A nanobody on the H protein: reading an interface one step at a time

The surface under this binder is a patch of strands and their connecting loops, greasy in the middle and dotted with acidic side chains. It belongs to the glycine cleavage system H protein from Hyphomicrobiales, a small protein that shuttles intermediates on a lipoyl arm. The binder is a nanobody, and it reaches the patch with its three variable loops, CDR1, CDR2 and CDR3. Everything described here, structures and outcomes alike, is a plausible computed prediction that nobody has verified by measurement.

The target: MLRFTEEHEWLKLDGEIATVGITSHAAEQLGDLVFVELPKVGAVLTKGEAAAVVESVKAASDVYAPLDGEVTEINEAVVAAPETVNADPQGAGWLYRMRLKDPSAMEALMDEAAYAAFPK
The starting nanobody: QVQLQESGGGLVQAGGSLRLSCAASGTISKIYVMGWYRQAPGKERELVASITRLGRTDYADSVKGRFTISRDNAKNTVYLQMNSLKPEDTAVYYCAVGLSYLAFRRGRPDYWGQGTQVTVSS

In silico complex, binder last:
């Protein structure tokens, strides 16, 4: 199940674990990333709080927790090579994974068609 | 415009402790990194410690194990606990904040404090 937020995050749910990243739209708007900070494994996130930080030559930006959950894994490859997020934002450019507190909360987020239609 | 208010400096005997604090106020975008630099007489300003928005810390080798940096994001305040102080820690300590981690690490924070003197006597 793939879902999107108005803050240009994507989530892909597999069981109770969601993989989280930024959309290709967000990556294009930010430009080439030079720094990525990820949450700690085990961090308990509340929807809307800063979960990661990305920095391009233009600005630093928060990546918000899209739902409540606990971080189970981070993508250390994008810390070592932040440009991976720009090159493959919805694949190798994933940021972190989390166990959702309530997996059914995914249903309230935008699907791919809704996100494509969302004003940008 | 960010204003930085430093406190906690002073004179201390070797082996002693001091706690520096620095509160950021004013019209503030998000502060992505906070930290401390120091400058001893006749020396260049050097990074002592930094802490990111998500809590990642970094320390100069000369202070590892003796100094601890922390921050309170709700108060936009950074702290430096300095233990086991040595005469070579004597310097003016400058609070610094950055809207960019990369620029901060390259010695170009967006805002500087006015500095607080730390003097460690033998």
């Amino acid at each position: 199940m793939l879902r999107f937020t108005e803050e240009h995050e994507w989530l892909k749910l597999d069981g109770e674990i969601a993989t989280v990243g930024i959309t290709s739209h967000a990556a294009e708007q930010l430009g080439d990333l030079v720094f990525v900070e990820l949450p700690k494994v085990g961090a308990v996130l509340t929807k809307g709080e800063a979960a990661a930080v990305v920095e391009s030559v233009k600005a630093a930006s928060d990546v918000y927790a899209p739902l409540d959950g606990e971080v189970t894994e981070i993508n250390e490859a994008v810390v070592a090579a932040p440009e991976t997020v720009n090159a493959d934002p919805q694949g190798a450019g994933w940021l972190y994974r989390m166990r959702l507190k309530d997996p059914s909360a995914m249903e309230a987020l935008m699907d791919e068609a809704a996100y494509a239609a969302f004003p940008k | 415009q960010v204003q930085l208010q430093e406190s906690g400096g002073g004179l201390v005997q070797a082996g002693g402790s001091l706690r520096l604090s620095c509160a950021a106020s004013g019209t503030i975008s998000k502060i992505y990194v906070m930290g401390w630099y120091r400058q001893a007489p006749g020396k260049e300003r050097e990074l002592v410690a930094s802490i990111t928005r998500l809590g990642r810390t970094d320390y100069a080798d000369s202070v590892k194990g003796r100094f601890t940096i922390s921050r309170d994001n709700a108060k936009n305040t950074v702290y430096l606990q300095m233990n086991s102080l040595k005469p070579e820690d004597t310097a003016v300590y400058y609070c610094a904040v950055g809207l960019s981690y990369l620029a901060f690490r390259r010695g170009r924070p967006d805002y500087w404090g006015q500095g607080t003197q730390v003097t460690v006597s033998s």

Numbering simply counts along each chain. On the target, the greasy part included Val34, Phe35, Ala51, Ala52 and Val53, and the acids were Glu37, Glu55 and Asp62. Each step edited the working design, meaning the best one so far.

1. The first step combined three edits: arginine 56 to lysine in CDR2, and serine 100 to arginine and tyrosine 101 to lysine in CDR3. Arg56 had only brushed the target's Phe35 and Glu37. Ser100 hydrogen-bonded to Glu55, while Tyr101 lay against Phe35 and made a backbone hydrogen bond to Glu55. Together, against the target, the edits were predicted to be strongly unfavorable, so the working design stayed put. The model settled on no reliable placement. One likely factor was the charged lysine replacing an aromatic ring beside Phe35.

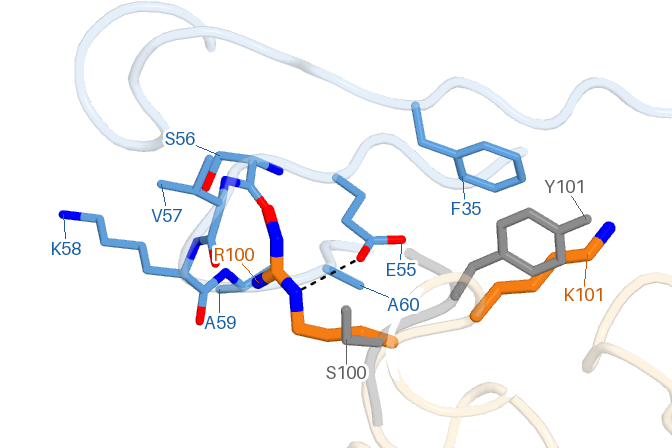
Serine 100 to arginine and tyrosine 101 to lysine, with the old side chains in gray, the new ones in orange and target residues, including Phe35 and Glu55, in blue. In every panel, a dashed line is a polar contact in that particular model; a bond that most other predictions lack is treated as absent in the text.

2. Next came arginine 56 to serine, serine 100 to asparagine and tyrosine 101 to lysine, at the same three positions with the same starting contacts. After these edits, the affinity for the target was predicted to be far lower, and none was kept. Again no dependable contacts could be read. Lys101 was common to both steps, which made it a suspect, though neither step tested it alone.

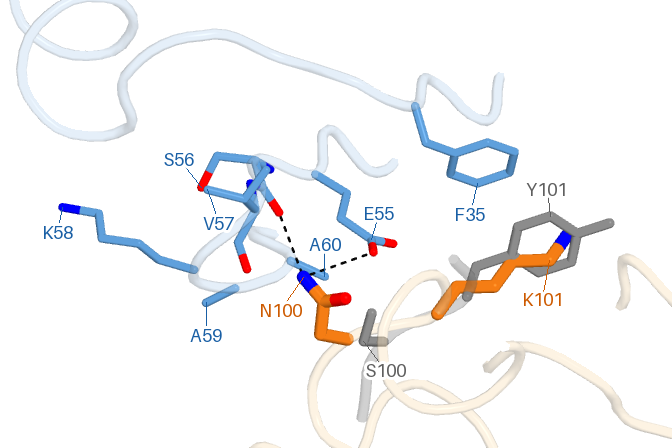
Serine 100 to asparagine and tyrosine 101 to lysine, near the target's Phe35, Glu55 and Val57.

3. This step joined tyrosine 32 to glutamate in CDR1, leucine 54 to methionine in CDR2 and leucine 99 to glutamine in CDR3. Tyr32 had covered Val53, Ala60 and Ser61 and hydrogen-bonded to Asp62. Leu54 sat on Glu37, Ala52 and Val53, and Leu99 just grazed Ala60. For this triple variant, the predicted binding affinity declined sharply, and the working design was unchanged. The model lost its grip on the pose. Glu32 would have brought a negative charge towards the negative Asp62, a probable contributor.

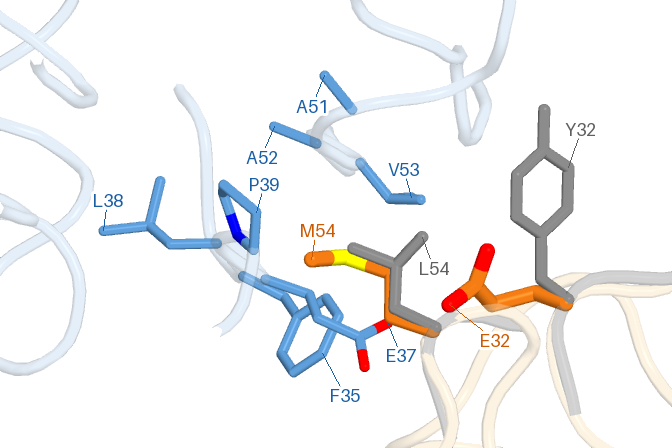
Leucine 54 to methionine and tyrosine 32 to glutamate, laid onto the earlier design's pose, with the target's Phe35, Glu37 and Val53 drawn.

4. Here there was a single edit, tyrosine 101 to threonine. The tyrosine still had its contact with Phe35 and its backbone hydrogen bond to Glu55. The threonine variant was compared with the working design, and its predicted binding was judged much worse. It was not carried forward. No trustworthy pose emerged, but threonine is smaller and more polar than tyrosine, so it probably offered Phe35 too little greasy surface.

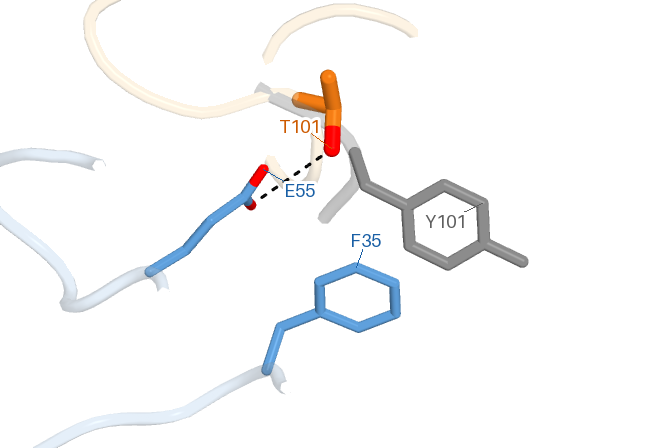
Tyrosine 101 to threonine, with the target's Phe35 and Glu55.

5. Next door, leucine 102 was changed to isoleucine. The leucine had rested on the target's Val34. Leucine 102 to isoleucine, against the target, was predicted to be favorable, a plain gain, and Ile102 entered the working design. The new side chain sat on Phe35 and Glu55 instead of Val34. The two residues are equally greasy and equal in size, so the difference presumably lay in their shape.

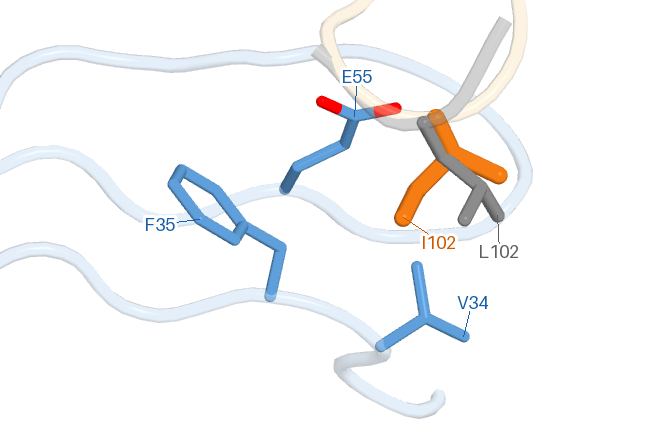
Leucine 102 to isoleucine, with the target's Val34, Phe35 and Glu55.

6. Arginine 56 to glutamine was then tried alone, at the position that only brushed Phe35 and Glu37. After this edit, the affinity for the target was predicted to be about the same, and Arg56 was retained. Gln56 skimmed Glu37 and nothing else. With so little contact before or after, there was probably not much to win or lose.

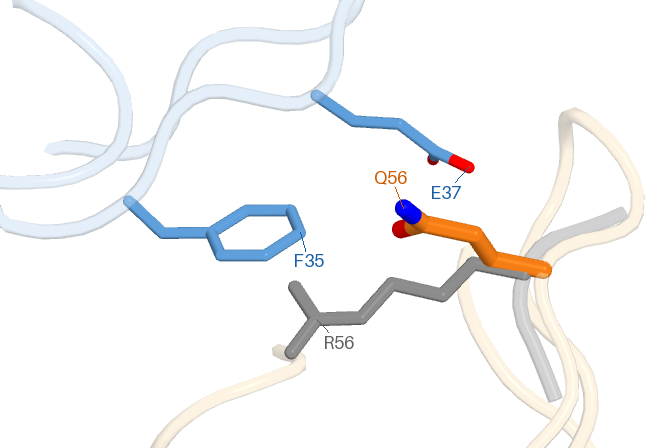
Arginine 56 to glutamine, with the target's Phe35 and Glu37.

7. Three edits followed: lysine 30 to arginine in CDR1, and leucine 99 to tyrosine and serine 100 to glycine in CDR3. Lys30 had formed a salt bridge with Asp62 and a hydrogen bond to Tyr64. Leu99 grazed Ala60, and Ser100 hydrogen-bonded to Glu55. For this variant, the predicted binding affinity dropped steeply, and the working design stood. No firm contacts could be assigned. Arg30 kept the positive charge, so the loss of Ser100's polar side chain or the bulk of Tyr99 seems a likelier cause, but the step could not separate them.

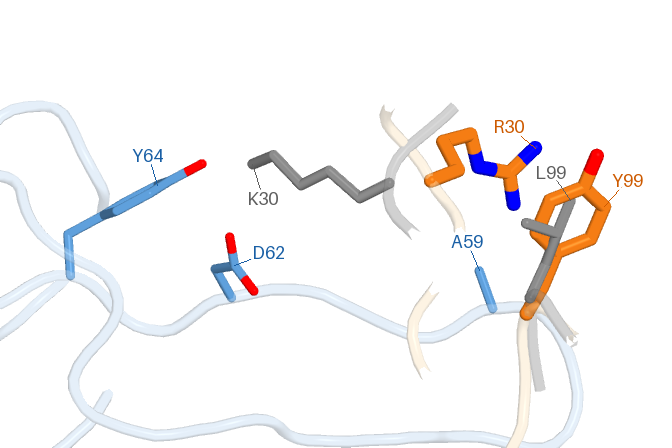
Lysine 30 to arginine and leucine 99 to tyrosine, laid onto the earlier design's pose, with the target's Ala59, Asp62 and Tyr64.

8. This step held glycine 55 to serine, serine 100 to aspartate and isoleucine 102 back to leucine. Gly55 had lightly touched Glu37, Ser100 hydrogen-bonded to Glu55, and Ile102 covered Phe35 and Glu55. The variant was weighed against the working design, and its predicted binding was judged far worse. All three edits were dropped. The whole pose shifted: Leu102 kept only faint contact with Val34 and Glu55, and Ser55 with Glu37 and Lys40. Asp100 now stood close to Glu55, where two negative charges would be expected to repel.

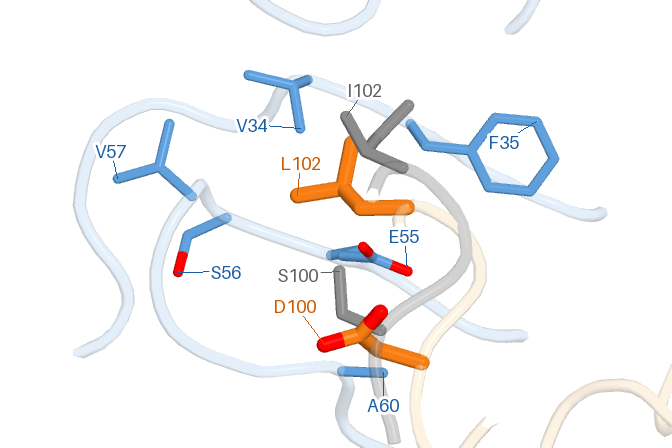
Isoleucine 102 to leucine and serine 100 to aspartate, with the target's Val34, Phe35 and Glu55.

9. Tyrosine 32 to tryptophan came with threonine 52 to aspartate and glycine 55 to aspartate. Tyr32 still covered Val53, Ala60 and Ser61 and bonded to Asp62. Thr52 packed on Glu37 and hydrogen-bonded to it, and Gly55 touched it lightly. Against the target, this set was predicted to be highly unfavorable, and the working design remained. No stable arrangement was found. Two new acids facing Glu37 may well have been enough to spoil the fit.

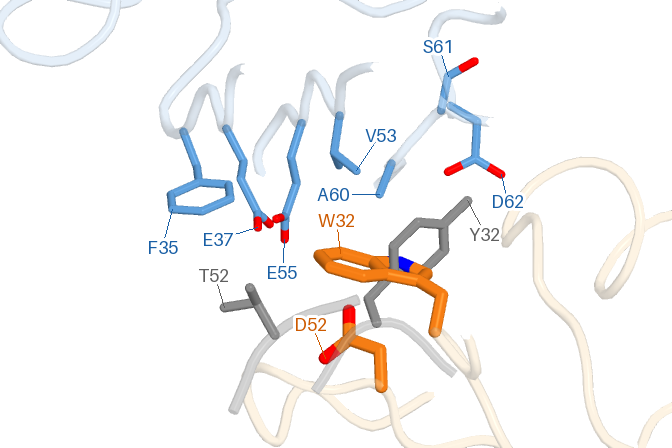
Tyrosine 32 to tryptophan and threonine 52 to aspartate, with the target's Glu37, Val53 and Asp62.

10. Now threonine 52 went to glycine, arginine 56 to asparagine and serine 100 to arginine. Thr52 had its packing and hydrogen bond at Glu37, Arg56 its slight touch on Phe35 and Glu37, and Ser100 its hydrogen bond to Glu55. After these edits, the affinity for the target was predicted to be much higher, and all three were carried forward. Gly52 hardly met Glu37, but Asn56 packed there, and the backbones of Arg53, Leu54 and Asn56 all hydrogen-bonded to it. Arg100 lay on Glu55 and Ala59, and its side chain bonded to the backbone of Val57. Its positive charge beside Glu55 probably helped, though the step doesn't isolate it.

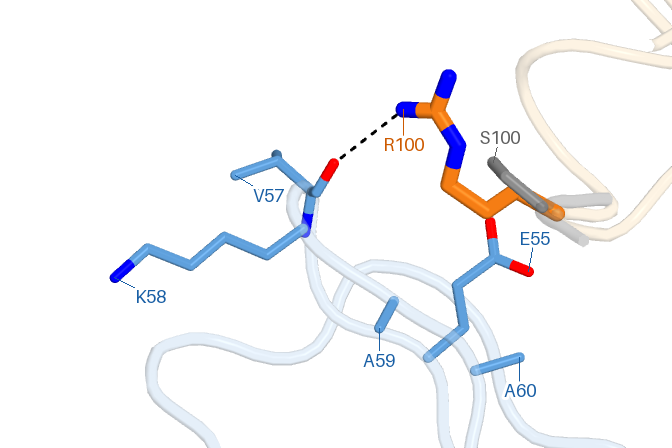
Serine 100 to arginine, with the target's Glu55, Val57 and Ala59.

11. The edits here were lysine 30 to arginine, tyrosine 101 to phenylalanine and isoleucine 102 to glutamine. Lys30 held Asp62 and Tyr64. Tyr101 lay on Phe35, Ile102 on Val34 and Phe35, and both made backbone hydrogen bonds to Glu55. For this variant, the predicted binding affinity held steady, and the working design kept its original residues. Arg30 preserved the salt bridge but not the bond to Tyr64. Phe101 kept both of its predecessor's contacts, and Gln102 lost only Phe35. The replacements were probably similar enough to balance out.

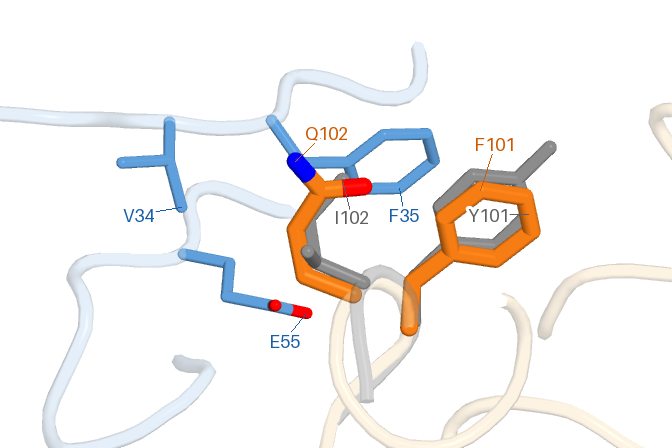
Isoleucine 102 to glutamine and tyrosine 101 to phenylalanine, with the target's Val34, Phe35 and Glu55.

12. Lysine 30 to asparagine was joined by glycine 55 to arginine and asparagine 56 to leucine. Lys30 had its salt bridge with Asp62 and its bond to Tyr64. Gly55 and Asn56 both made backbone hydrogen bonds to Glu37, and Asn56 packed on it too. The variant was set against the working design, and its predicted binding was judged far worse, so nothing changed. The pose could not be trusted. Uncharged Asn30 could not have kept the salt bridge, which is one plausible cause among three edits.

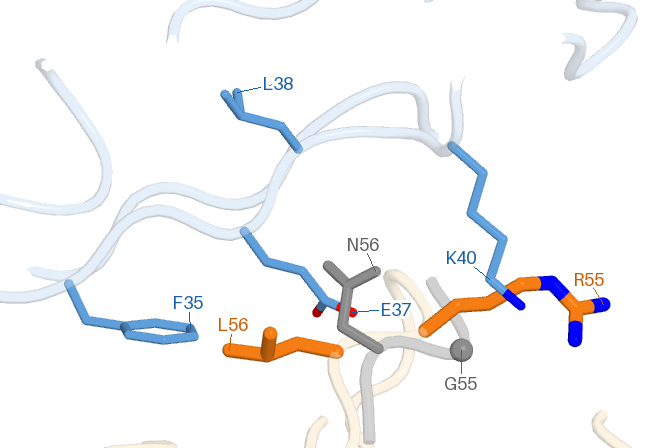
Asparagine 56 to leucine and glycine 55 to arginine, laid onto the earlier design's pose, with the target's Glu37, Leu38 and Lys40.

13. Leucine 54 to isoleucine, tyrosine 101 to valine and isoleucine 102 to threonine were made together. Leu54 covered a stretch from Glu37 and Leu38 to Ala50 through Val53. Tyr101 and Ile102 had the contacts just described. Against the target, the trio was predicted to be favorable, a plain gain, and all three edits were kept. Ile54 exchanged Leu38 for Pro39 and held the rest. Val101 still met Phe35 and Glu55. Thr102 gave up Val34 but added a side-chain hydrogen bond to Glu55, a likely benefit of its polar group. Elsewhere, Arg100 spread onto Val57 and Lys58.

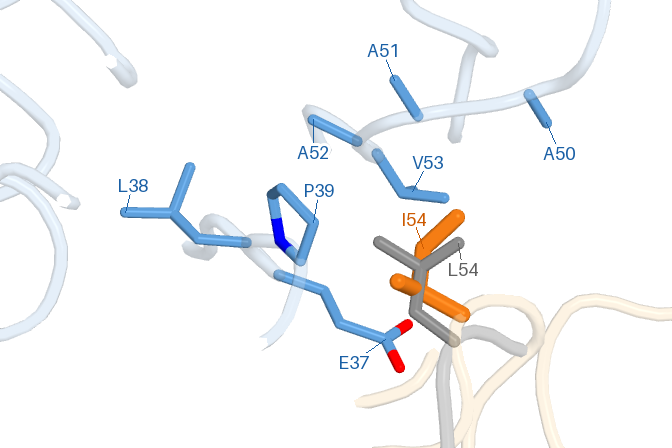
Leucine 54 to isoleucine, with the target's Glu37, Pro39, Ala51 and Val53.

14. Glycine 55 to leucine, arginine 100 to tyrosine and threonine 102 to proline came next. Gly55 made its backbone bond to Glu37. Arg100 spanned Glu55, Val57, Lys58 and Ala59 and bonded to the backbone of Val57. Thr102 packed on Phe35 and Glu55, with two hydrogen bonds to the latter. After these edits, the affinity for the target was predicted to be far lower, and they were discarded. Leu55 and Tyr100 made only passing contact, and Pro102 kept Phe35 alone. Tyr100 also lacked a positive charge to match Glu55, which probably added to the loss.

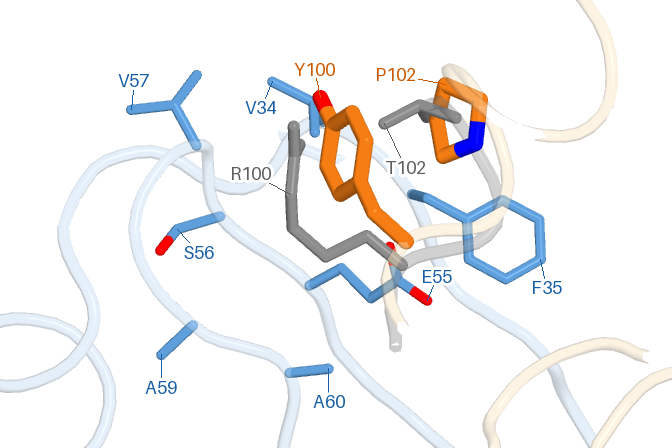
Arginine 100 to tyrosine and threonine 102 to proline, with the target's Phe35, Glu55 and Val57.

15. Isoleucine 54 to threonine was tested alone. Ile54 reached Glu37, Pro39 and Ala50 through Val53, with a backbone hydrogen bond to Glu37. For the threonine variant, the predicted binding affinity fell heavily, and Ile54 stayed. Thr54 gained a side-chain hydrogen bond to Glu37 but packed only on Glu37 and Ala52. A more polar side chain was probably a poor match for this greasy strip, and the new bond did not make up for it.

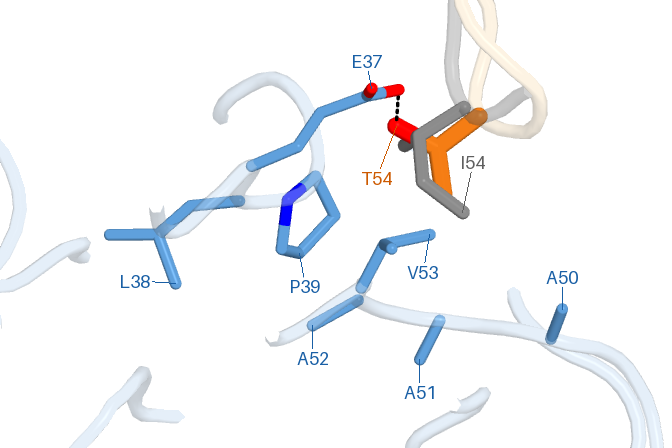
Isoleucine 54 to threonine, with the target's Glu37, Pro39, Ala51 and Val53.

16. Finally, leucine 99 was changed to isoleucine, at a position that just grazed Ala60. The variant was measured against the working design in the model, and its predicted binding was judged far worse. Leu99 was kept. Ile99 grazed Ala60 just as before, so its own contacts don't explain the result. The losses appeared in CDR2, where Arg53 and Ile54 gave up their backbone bonds to Glu37. An indirect effect on the loops is possible, but unproven.

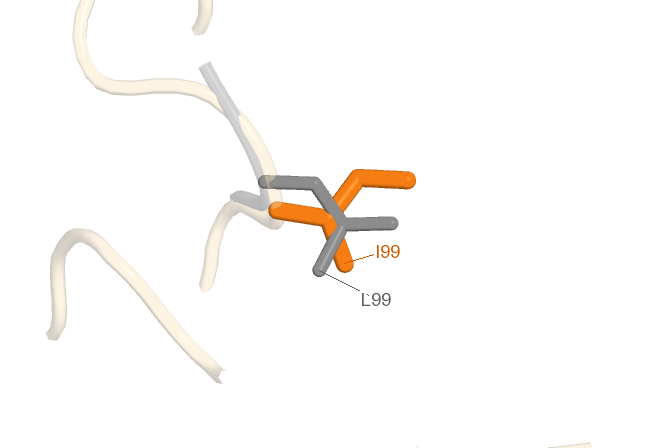
Leucine 99 to isoleucine, with no target residue close enough to be drawn.

The overall best was therefore the design from step 13, predicted to bind far better than the start. It differed by glycine 52, isoleucine 54, asparagine 56, arginine 100, valine 101 and threonine 102.

The final nanobody: QVQLQESGGGLVQAGGSLRLSCAASGTISKIYVMGWYRQAPGKERELVASIGRIGNTDYADSVKGRFTISRDNAKNTVYLQMNSLKPEDTAVYYCAVGLRVTAFRRGRPDYWGQGTQVTVSS

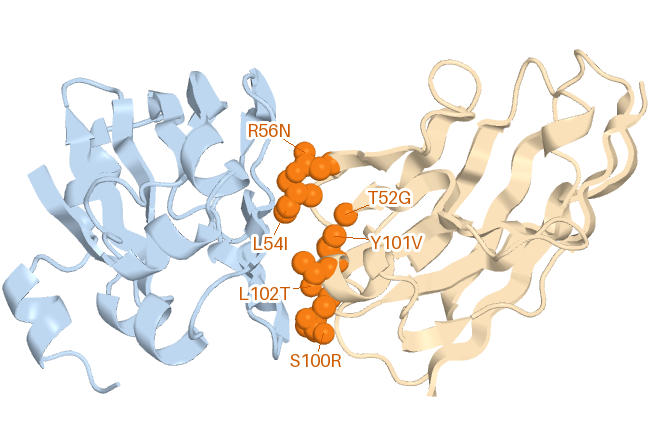
The whole final complex, with the target in pale blue, the binder in pale orange and the side chains that differ from the start as orange spheres.

What, then, does this target want from a binder? At Asp62, the predictions favor a positive charge: Lys30 and Arg53 both formed salt bridges there, and arginine at 30 was tolerated in one combination. Tyr32 bridged the greasy and polar ground nearby, and glutamate and tryptophan there appeared only in losing sets.

Over the strip from Ala50 to Val53, position 54 favors a greasy, branched side chain. Threonine failed there by itself. Around Glu37, the backbone of CDR2 did much of the work. Gly55 is best left alone, since every replacement sat in a losing set, though never singly. Asn56 served well, and new acids here are best avoided.

In CDR3, position 100 favors arginine beside Glu55, provided its neighbors fit: it also appeared in the losing first step. Aspartate there invites repulsion. Position 101 needs a greasy side chain against Phe35. Tyrosine, phenylalanine and valine all served, while threonine failed alone and lysine failed in company. Position 102 is more forgiving, with isoleucine and threonine both in improved designs, but proline is a risk. Leu99 is worth keeping even though it hardly touches the target, because isoleucine alone was predicted to cost a great deal.